Q: What is the target, and where is the site?

A: It is HapK, a REDY-like protein from Pseudomonadota. The site spans a helical surface and neighbouring loops and strands.

Q: The target sequence is: MARQVLLLTYTPRSDVDLDAYHSWLREVDNPFFNGRPAVHRYVNYRVTGAVLGSERFTHFDLLEIEGSGGAGAVFGDPEIARFARDWVRLWGADPDPDSPDQSVNYHVLECEAVAWPVR

The starting binder, a nanobody, is: QVQLQESGGGLVAAGGSLRLSCAASGNTFIIYEMGWYRQAPGKERELVASINSRGNTDYADSVKGRFTISRDNAKNTVYLAMASLKPEDTAVYYCAAFAPELDARGRPLPVFIMYWGQGTQVTVSS

Predicted structure:
């Protein structure tokens, strides 16, 4: 059975202290999500540069979902909703009223594996 | 915020059929999941059927084989075809949408909530 994955891409607000944000990811965010029943494995990444192309976001998370429930299994948890409100308040992407691409610079993408390693 | 408008409820004899519909308005983005819940007097609201934006469905065991949910993503509208209705299907049926909460300017936040319609009564006479 192929595991479902959420790809979460985002850029924290421009006034965020990144060291503080990364400490919060290690101490609060990562343990919280990895403790949720719907979450198999959750890893936070920082983009360190573009080898080719342009940086569209500074951070992304990979969230492997336990079972087959998709994004609804994760985001339907009231504790995750409460946690997400805290993220928006503390770190969230700037709402940019003039941005044609993003009203909040945060994307949640539902993914499936297309190929899986044989060995 | 997302607003939901149900239609199609009413009184029907046991064994009959009804078709409920629900249109979402208030934003043009795709709603992740829409569905129907029901609440009979003295009971808790329970899931009847749901369908996500990719067409994956979930049904309560009590309605499998009798009810069919479908969705028109372009219209953000969900439908519930109910067949072989029984008196125990009598309830207020609520449309629900699982979608981002909106900020003051109507833009989606990375917080997902359940939006609810006002409900439509379905009564199945024996």
């Amino acid at each position: 059975m192929a595991r479902q994955v959420l790809l979460l891409t985002y850029t924290p607000r421009s006034d965020v202290d990144l060291d503080a944000y990364h400490s919060w990811l290690r101490e609060v965010d990562n343990p919280f999500f990895n403790g949720r029943p719907a979450v198999h494995r959750y890893v936070n990444y920082r983009v360190t540069g573009a080898v080719l192309g342009s940086e569209r976001f500074t951070h992304f998370d990979l969230l492997e979902i336990e079972g087959s429930g998709g994004a609804g299994a994760v985001f339907g948890d009231p504790e995750i909703a409460r946690f997400a409100r805290d993220w928006v308040r503390l770190w969230g992407a700037d709402p940019d009223p003039d941005s044609p691409d993003q009203s909040v610079n945060y994307h949640v993408l539902e993914c499936e594996a297309v190929a899986w390693p044989v060995r | 915020q997302v607003q939901l408008q149900e239609s199609g409820g009413g009184l029907v004899a046991a064994g009959g059929s009804l078709r409920l519909s629900c249109a979402a308005s208030g934003n043009t983005f795709i709603i992740y999941e829409m569905g129907w819940y029901r609440q009979a007097p003295g009971k808790e609201r329970e899931l009847v059927a749901s369908i996500n934006s990719r067409g994956n469905t979930d049904y309560a065991d009590s309605v499998k084989g009798r009810f069919t949910i479908s969705r028109d993503n372009a219209k953000n509208t969900v439908y519930l075809a109910m067949a072989s209705l029984k008196p125990e299907d009598t309830a207020v049926y609520y449309c629900a949408a699982f979608a981002p909460e909106l900020d003051a300017r109507g833009r989606p936040l990375p917080v997902f909530i359940m939006y609810w319609g006002q409900g439509t009564q379905v009564t199945v006479s024996s």

How do they meet?

A: All structures and binding outcomes here are computed from models, not measured. Numbering runs sequentially along each chain. The binder's Tyr32, in CDR1, hydrogen-bonds to target Glu110 and the backbone of Ala71 and Gly72. In CDR3, Phe98 and Phe112 rest against target Phe75, Pro110 and Val111 lie along the helix carrying target Arg85, and Glu101 forms a salt bridge with that arginine. Each mutant is compared with the parent, the best design so far.

Q: What's the verdict on glutamate 101 to serine with proline 110 to phenylalanine?

A: Unfavourable, with much weaker predicted binding. Serine cannot keep the salt bridge, and a bulky ring replaces the proline nestled against target Trp87, Val88 and Tyr106. No reliable pose emerges, and either mutation could be responsible.

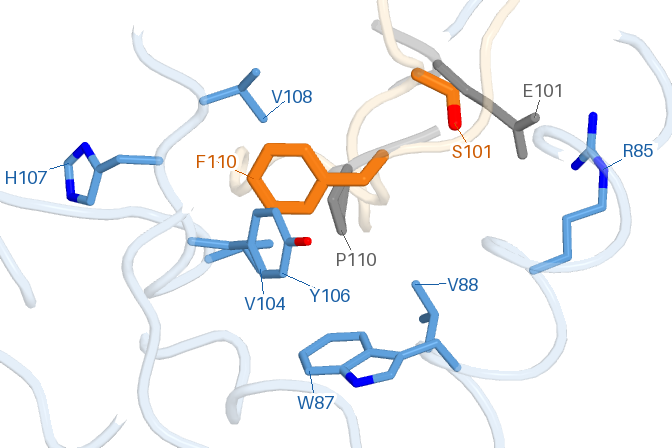
Glutamate 101 to serine and proline 110 to phenylalanine, overlaid on the parent's pose near target Arg85, Trp87 and Tyr106, with old side chains gray, new ones orange and target residues blue. In every panel, a dashed line is a polar contact in that particular model; the text follows the consensus of the predictions, so the two can differ.

Q: Does arginine 107 to asparagine with proline 110 to valine strengthen, weaken or preserve binding?

A: Weakens it greatly, by this estimate. In the parent's CDR3, Arg107 only grazes the target while Pro110 is well packed. That makes the lost proline the likelier cause, but the mutant has no dependable pose to check.

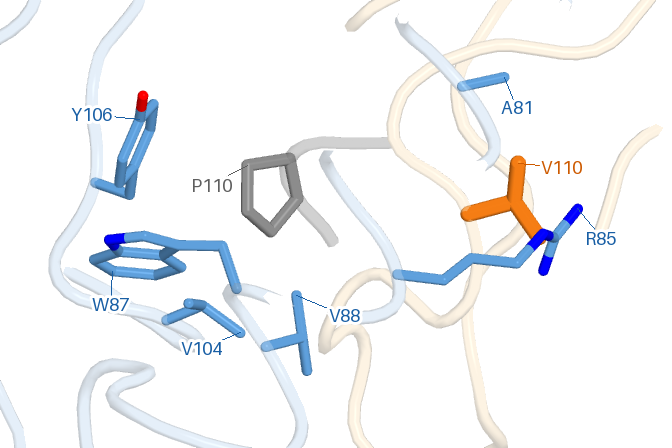
Proline 110 to valine, overlaid on the parent's pose near target Trp87, Val88 and Tyr106.

Q: What's the effect of asparagine 56 to glycine with phenylalanine 98 to leucine?

A: Positive, as predicted, so this becomes the parent. Position 56, in CDR2, makes no lasting contact either way. Leu98 keeps the packing on target Phe75 and Gly76, and binder Val111 gains contact with target Ala81. The smaller side chain may let CDR3 settle better, though this pair alone cannot assign credit.

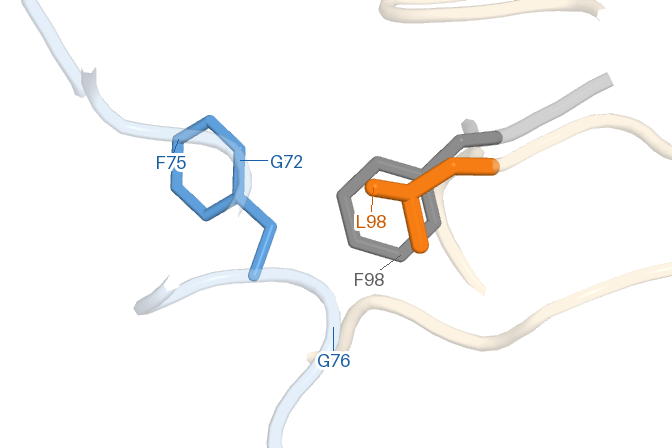
Phenylalanine 98 to leucine beside target Gly72, Phe75 and Gly76.

Q: Is methionine 34 to leucine with leucine 109 to glycine an improvement?

A: Yes, a predicted improvement, and both carry forward. Position 34, in CDR1, has no steady target contact. In CDR3, Leu109 brushes target Val88 and Ser103, and glycine only Ser103. Binder Asp58 gains a hydrogen bond to target Ser68, but the contacts at the mutated positions don't explain the gain.

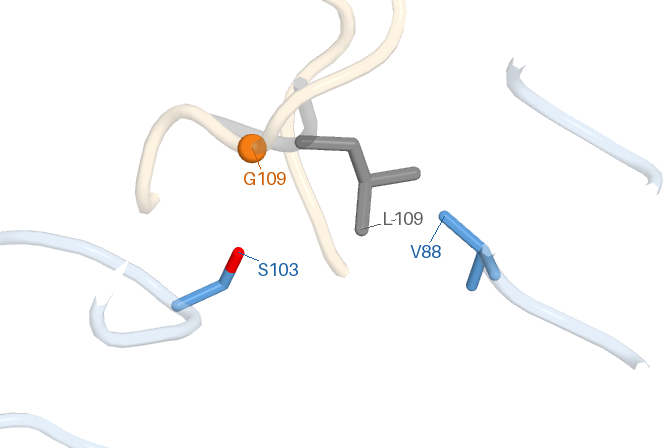
Leucine 109 to glycine near target Val88 and Ser103.

Q: Would I regret ordering proline 110 to alanine?

A: Probably; predicted binding gets far worse, with no trustworthy pose. The parent's proline sits against target Val88, Val104 and Tyr106. As a lone mutation, this shows that Pro110 matters, plausibly because its ring both fills a hydrophobic patch and stiffens CDR3.

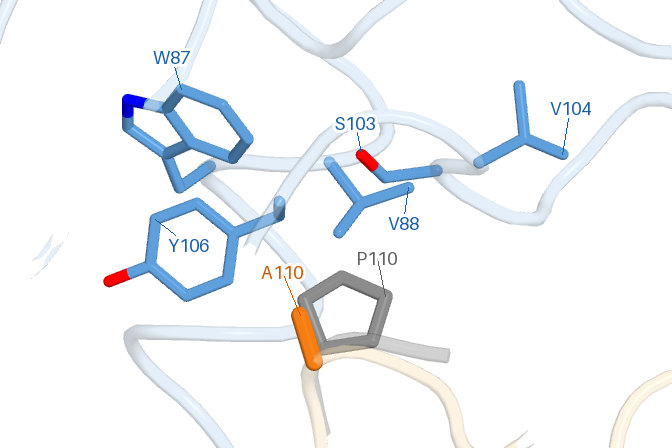
Proline 110 to alanine among target Val88, Val104 and Tyr106.

Q: Give me a call on aspartate 58 to serine: keep, cut or indifferent?

A: Keep; modelled binding improves, making this the parent. The CDR2 aspartate hydrogen-bonds to target Ser68. Serine bonds to target Gln4 and the Ser68 backbone, and lies against Gly69. Binder Glu33 also gains a bond to the target's Ala71 backbone, and binder Asn52 to target Glu110. A small, neutral hydroxyl seems to allow a closer fit, even though Glu33 now sits near the like-charged Glu110.

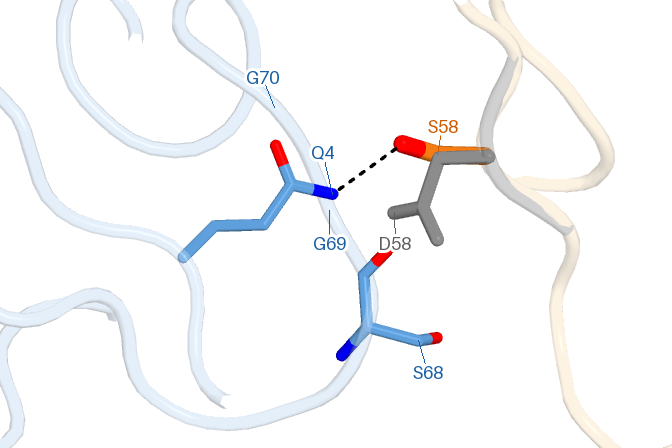
Aspartate 58 to serine near target Gln4, Ser68 and Gly69, with the old binder overlaid on the new pose.

Q: What's the verdict on leucine 98 back to phenylalanine?

A: Unfavourable, with much weaker computed binding. The ring keeps leucine's contacts with target Ala71, Gly72 and Phe75 and adds Gly76. However, binder Ser58 loses its hydrogen bonds and Tyr32 its packing on target Ala71. Extra bulk here may prop the neighbouring loops away.

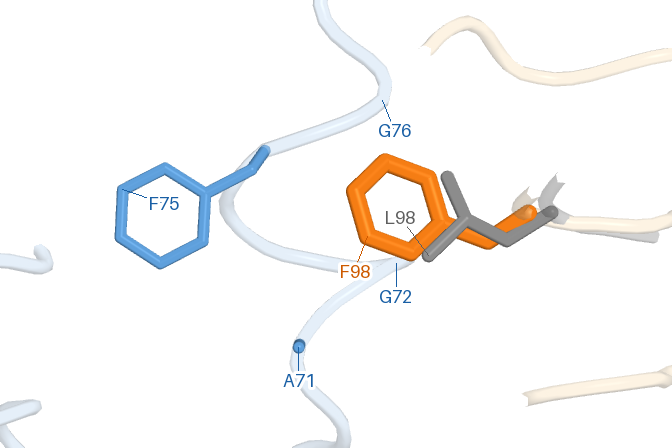
Leucine 98 to phenylalanine against target Ala71, Gly72, Phe75 and Gly76.

Q: What's your best estimate for leucine 98 to alanine?

A: It weakens binding sharply, by this estimate, and leaves the pose uncertain. A methyl group probably cannot span the distance to target Ala71, Gly72 and Phe75, so smaller is not simply better.

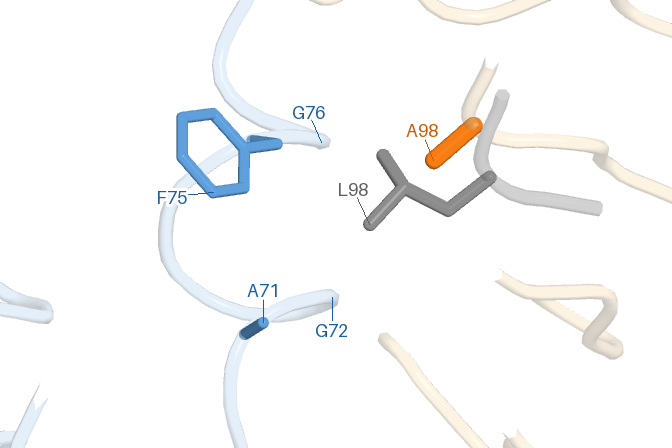
Leucine 98 to alanine facing target Ala71, Gly72 and Phe75.

Q: What's the effect of aspartate 103 to tyrosine with glycine 109 to tryptophan?

A: Negative, and strongly so in the prediction. Both CDR3 residues only skim target Ser103 in the parent. Large aromatics might crowd the loop or change its shape, but without a reliable pose that remains a guess.

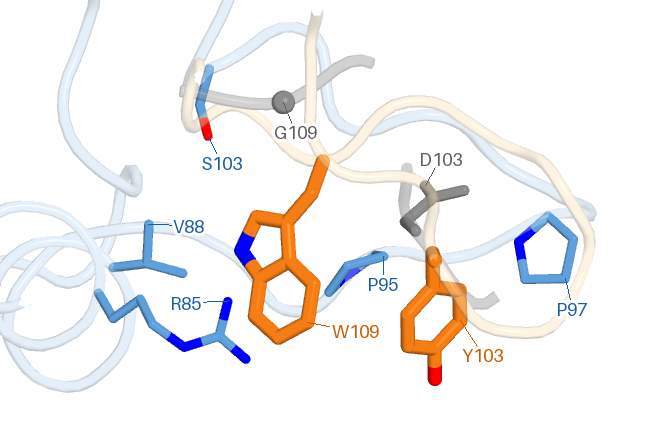
Aspartate 103 to tyrosine and glycine 109 to tryptophan near target Val88, Pro95 and Ser103.

Q: Is serine 58 back to aspartate with glycine 109 back to leucine an improvement?

A: No, a predicted regression. Aspartate gives up serine's bonds to target Gln4 and Ser68, and binder Glu33 loses its bonds to the target backbone. Position 109 just brushes target Ser103 either way. This fits the earlier benefit of Ser58, though leucine may contribute.

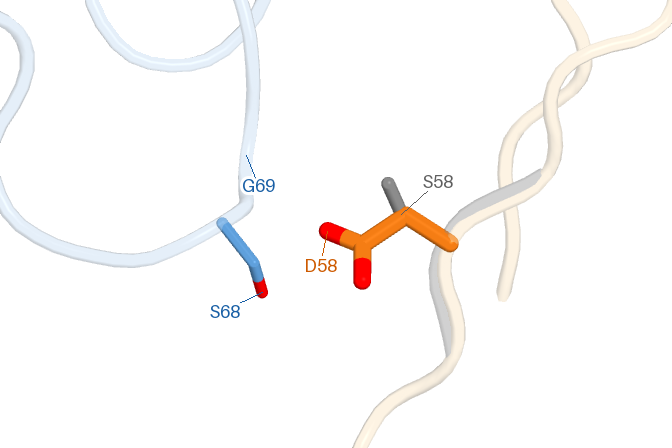
Serine 58 to aspartate near target Ser68 and Gly69, with the old binder overlaid on the new pose.

Q: Would I regret ordering leucine 98 to valine with arginine 107 to lysine?

A: Probably; expected binding is far worse, and no convincing pose forms. Valine shortens the side chain facing target Phe75. Lysine keeps the charge but lacks the flat head group of Arg107, which in this parent lies along target Asp101, Gln102 and Ser103. Either could matter.

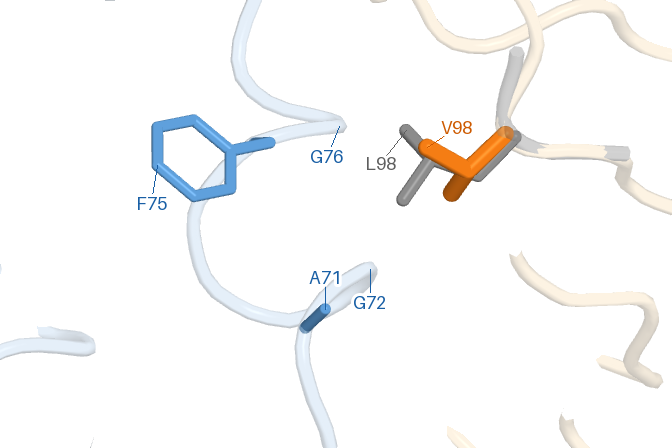
Leucine 98 to valine, overlaid on the parent's pose near target Ala71, Gly72 and Phe75.

Q: Keep, cut or indifferent on leucine 98 to tyrosine?

A: Cut; predicted binding worsens greatly, with no settled pose. As with phenylalanine, an aromatic ring may be too bulky against the target helix at Gly72 and Phe75, and tyrosine adds a hydroxyl to accommodate.

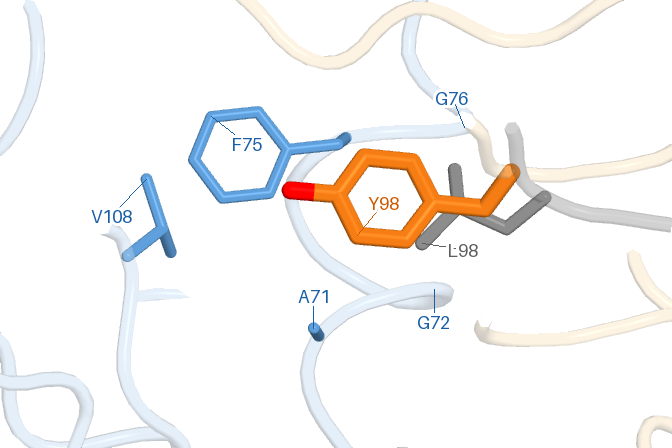
Leucine 98 to tyrosine near target Gly72, Phe75 and Val108.

Q: What's the verdict on phenylalanine 112 to alanine?

A: Unfavourable, with far weaker modelled binding. This CDR3 ring packs against target Phe75 and Val108, whereas alanine only grazes Phe75 and Ala81. Binder Tyr32 also loses its hold on target Ala71 and Glu110, suggesting that the ring supports the surrounding interface.

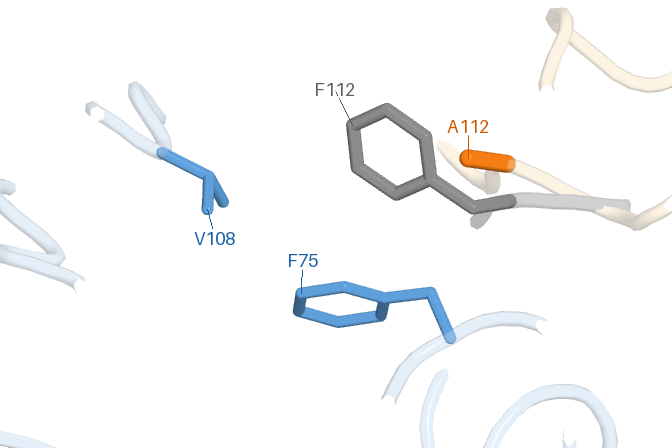
Phenylalanine 112 to alanine beside target Phe75 and Val108.

Q: What's your best estimate for proline 108 to aspartate with proline 110 to tryptophan?

A: It weakens binding greatly, by this estimate, leaving no credible pose. The parent's Pro108 rests on target Gln102, and its backbone hydrogen-bonds to Ser103. Losing both prolines may loosen CDR3, and tryptophan may overfill Pro110's patch. Their effects can't be separated.

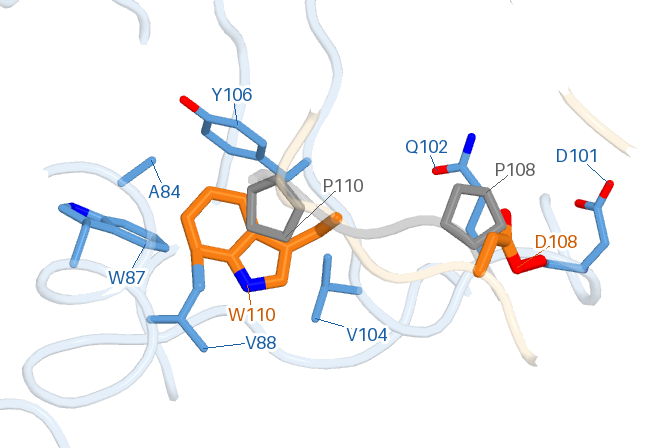
Proline 108 to aspartate and proline 110 to tryptophan near target Trp87, Gln102 and Tyr106.

Q: What's the effect of leucine 98 to valine alone?

A: Negative, by a large predicted margin. Valine touches target Phe75 but no longer Ala71 or Gly72. The pose shifts, and binder Glu33, Ser58 and Tyr59 lose hydrogen bonds. Valine seems too short, and does harm even without the lysine mutation.

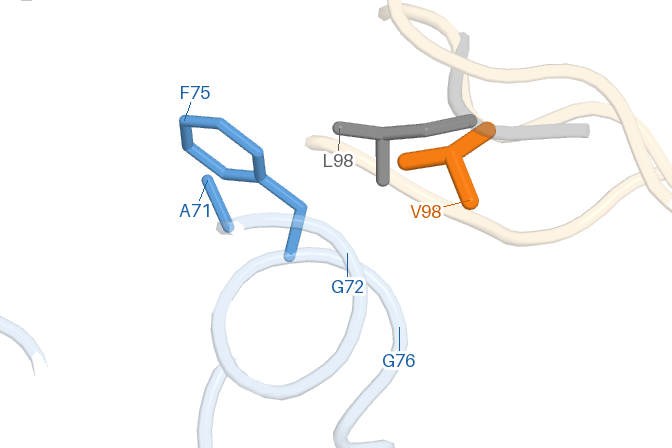
Leucine 98 to valine near target Ala71, Gly72 and Phe75.

Q: Is leucine 98 to isoleucine with aspartate 103 to serine an improvement?

A: No, a large predicted regression. Isoleucine keeps target Gly72 and Phe75 but loses Ala71, and binder position 103 loses its faint contact. Binder Glu33 and Asn52 lose hydrogen bonds too. Branching next to the backbone, as in valine, may fit poorly, although the serine could share the blame.

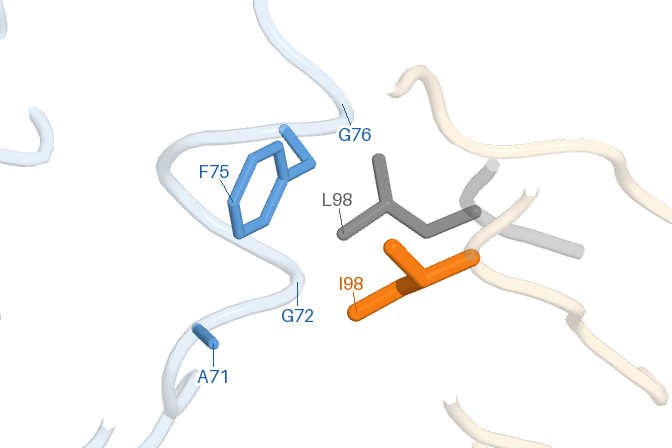
Leucine 98 to isoleucine near target Ala71, Gly72 and Phe75.

Q: Would I regret ordering proline 108 to glycine with glycine 109 to arginine?

A: Probably; computed binding is far worse. Arg109 gains a salt bridge with target Asp94 but approaches the like-charged Arg85. Gly108 loses proline's contacts with target Gln102 and Ser103, while binder Pro110 slips off target Trp87 and Ser58 off Gly69. The new bridge apparently cannot offset these losses.

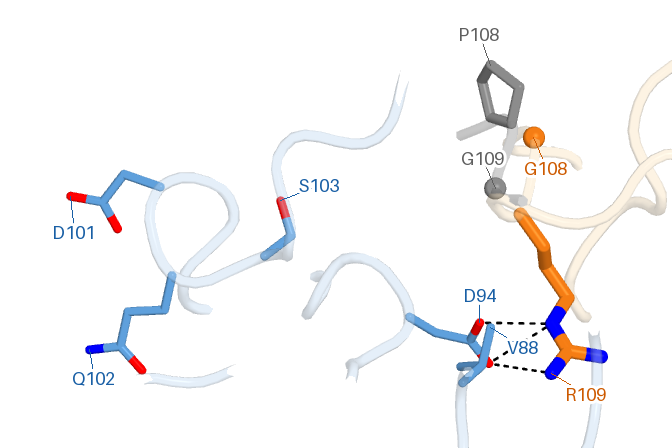
Proline 108 to glycine and glycine 109 to arginine near target Asp94, Gln102 and Ser103.

Q: Which design comes out best?

A: The one combining methionine 34 to leucine, asparagine 56 to glycine, aspartate 58 to serine, phenylalanine 98 to leucine and leucine 109 to glycine. It is predicted to bind far better than the start, with moderate confidence in its interface.

Its sequence is: QVQLQESGGGLVAAGGSLRLSCAASGNTFIIYELGWYRQAPGKERELVASINSRGGTSYADSVKGRFTISRDNAKNTVYLAMASLKPEDTAVYYCAALAPELDARGRPGPVFIMYWGQGTQVTVSS

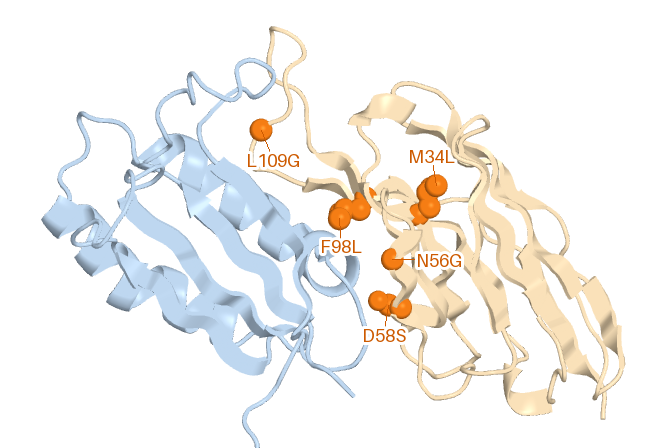
The final complex, with the target pale blue, the binder pale orange and side chains that differ from the start as orange spheres.

Q: What does this target want from a binder?

A: The predictions favour closely fitted hydrophobic side chains in CDR3: leucine at 98 against target Ala71, Gly72 and Phe75, phenylalanine at 112 against Phe75 and Val108, and proline at 110 against Trp87, Val88, Val104 and Tyr106. In CDR2 they favour a small, neutral serine at 58, with binder Tyr32, Glu33 and Asn52 supplying further hydrogen bonds.

Binder Glu101, Arg107, Pro108 and Gly109 look worth retaining, though none is tested alone. The predictions argue against aromatic, shorter or beta-branched residues at 98, aspartate at 58, replacing Pro110 and trimming Phe112.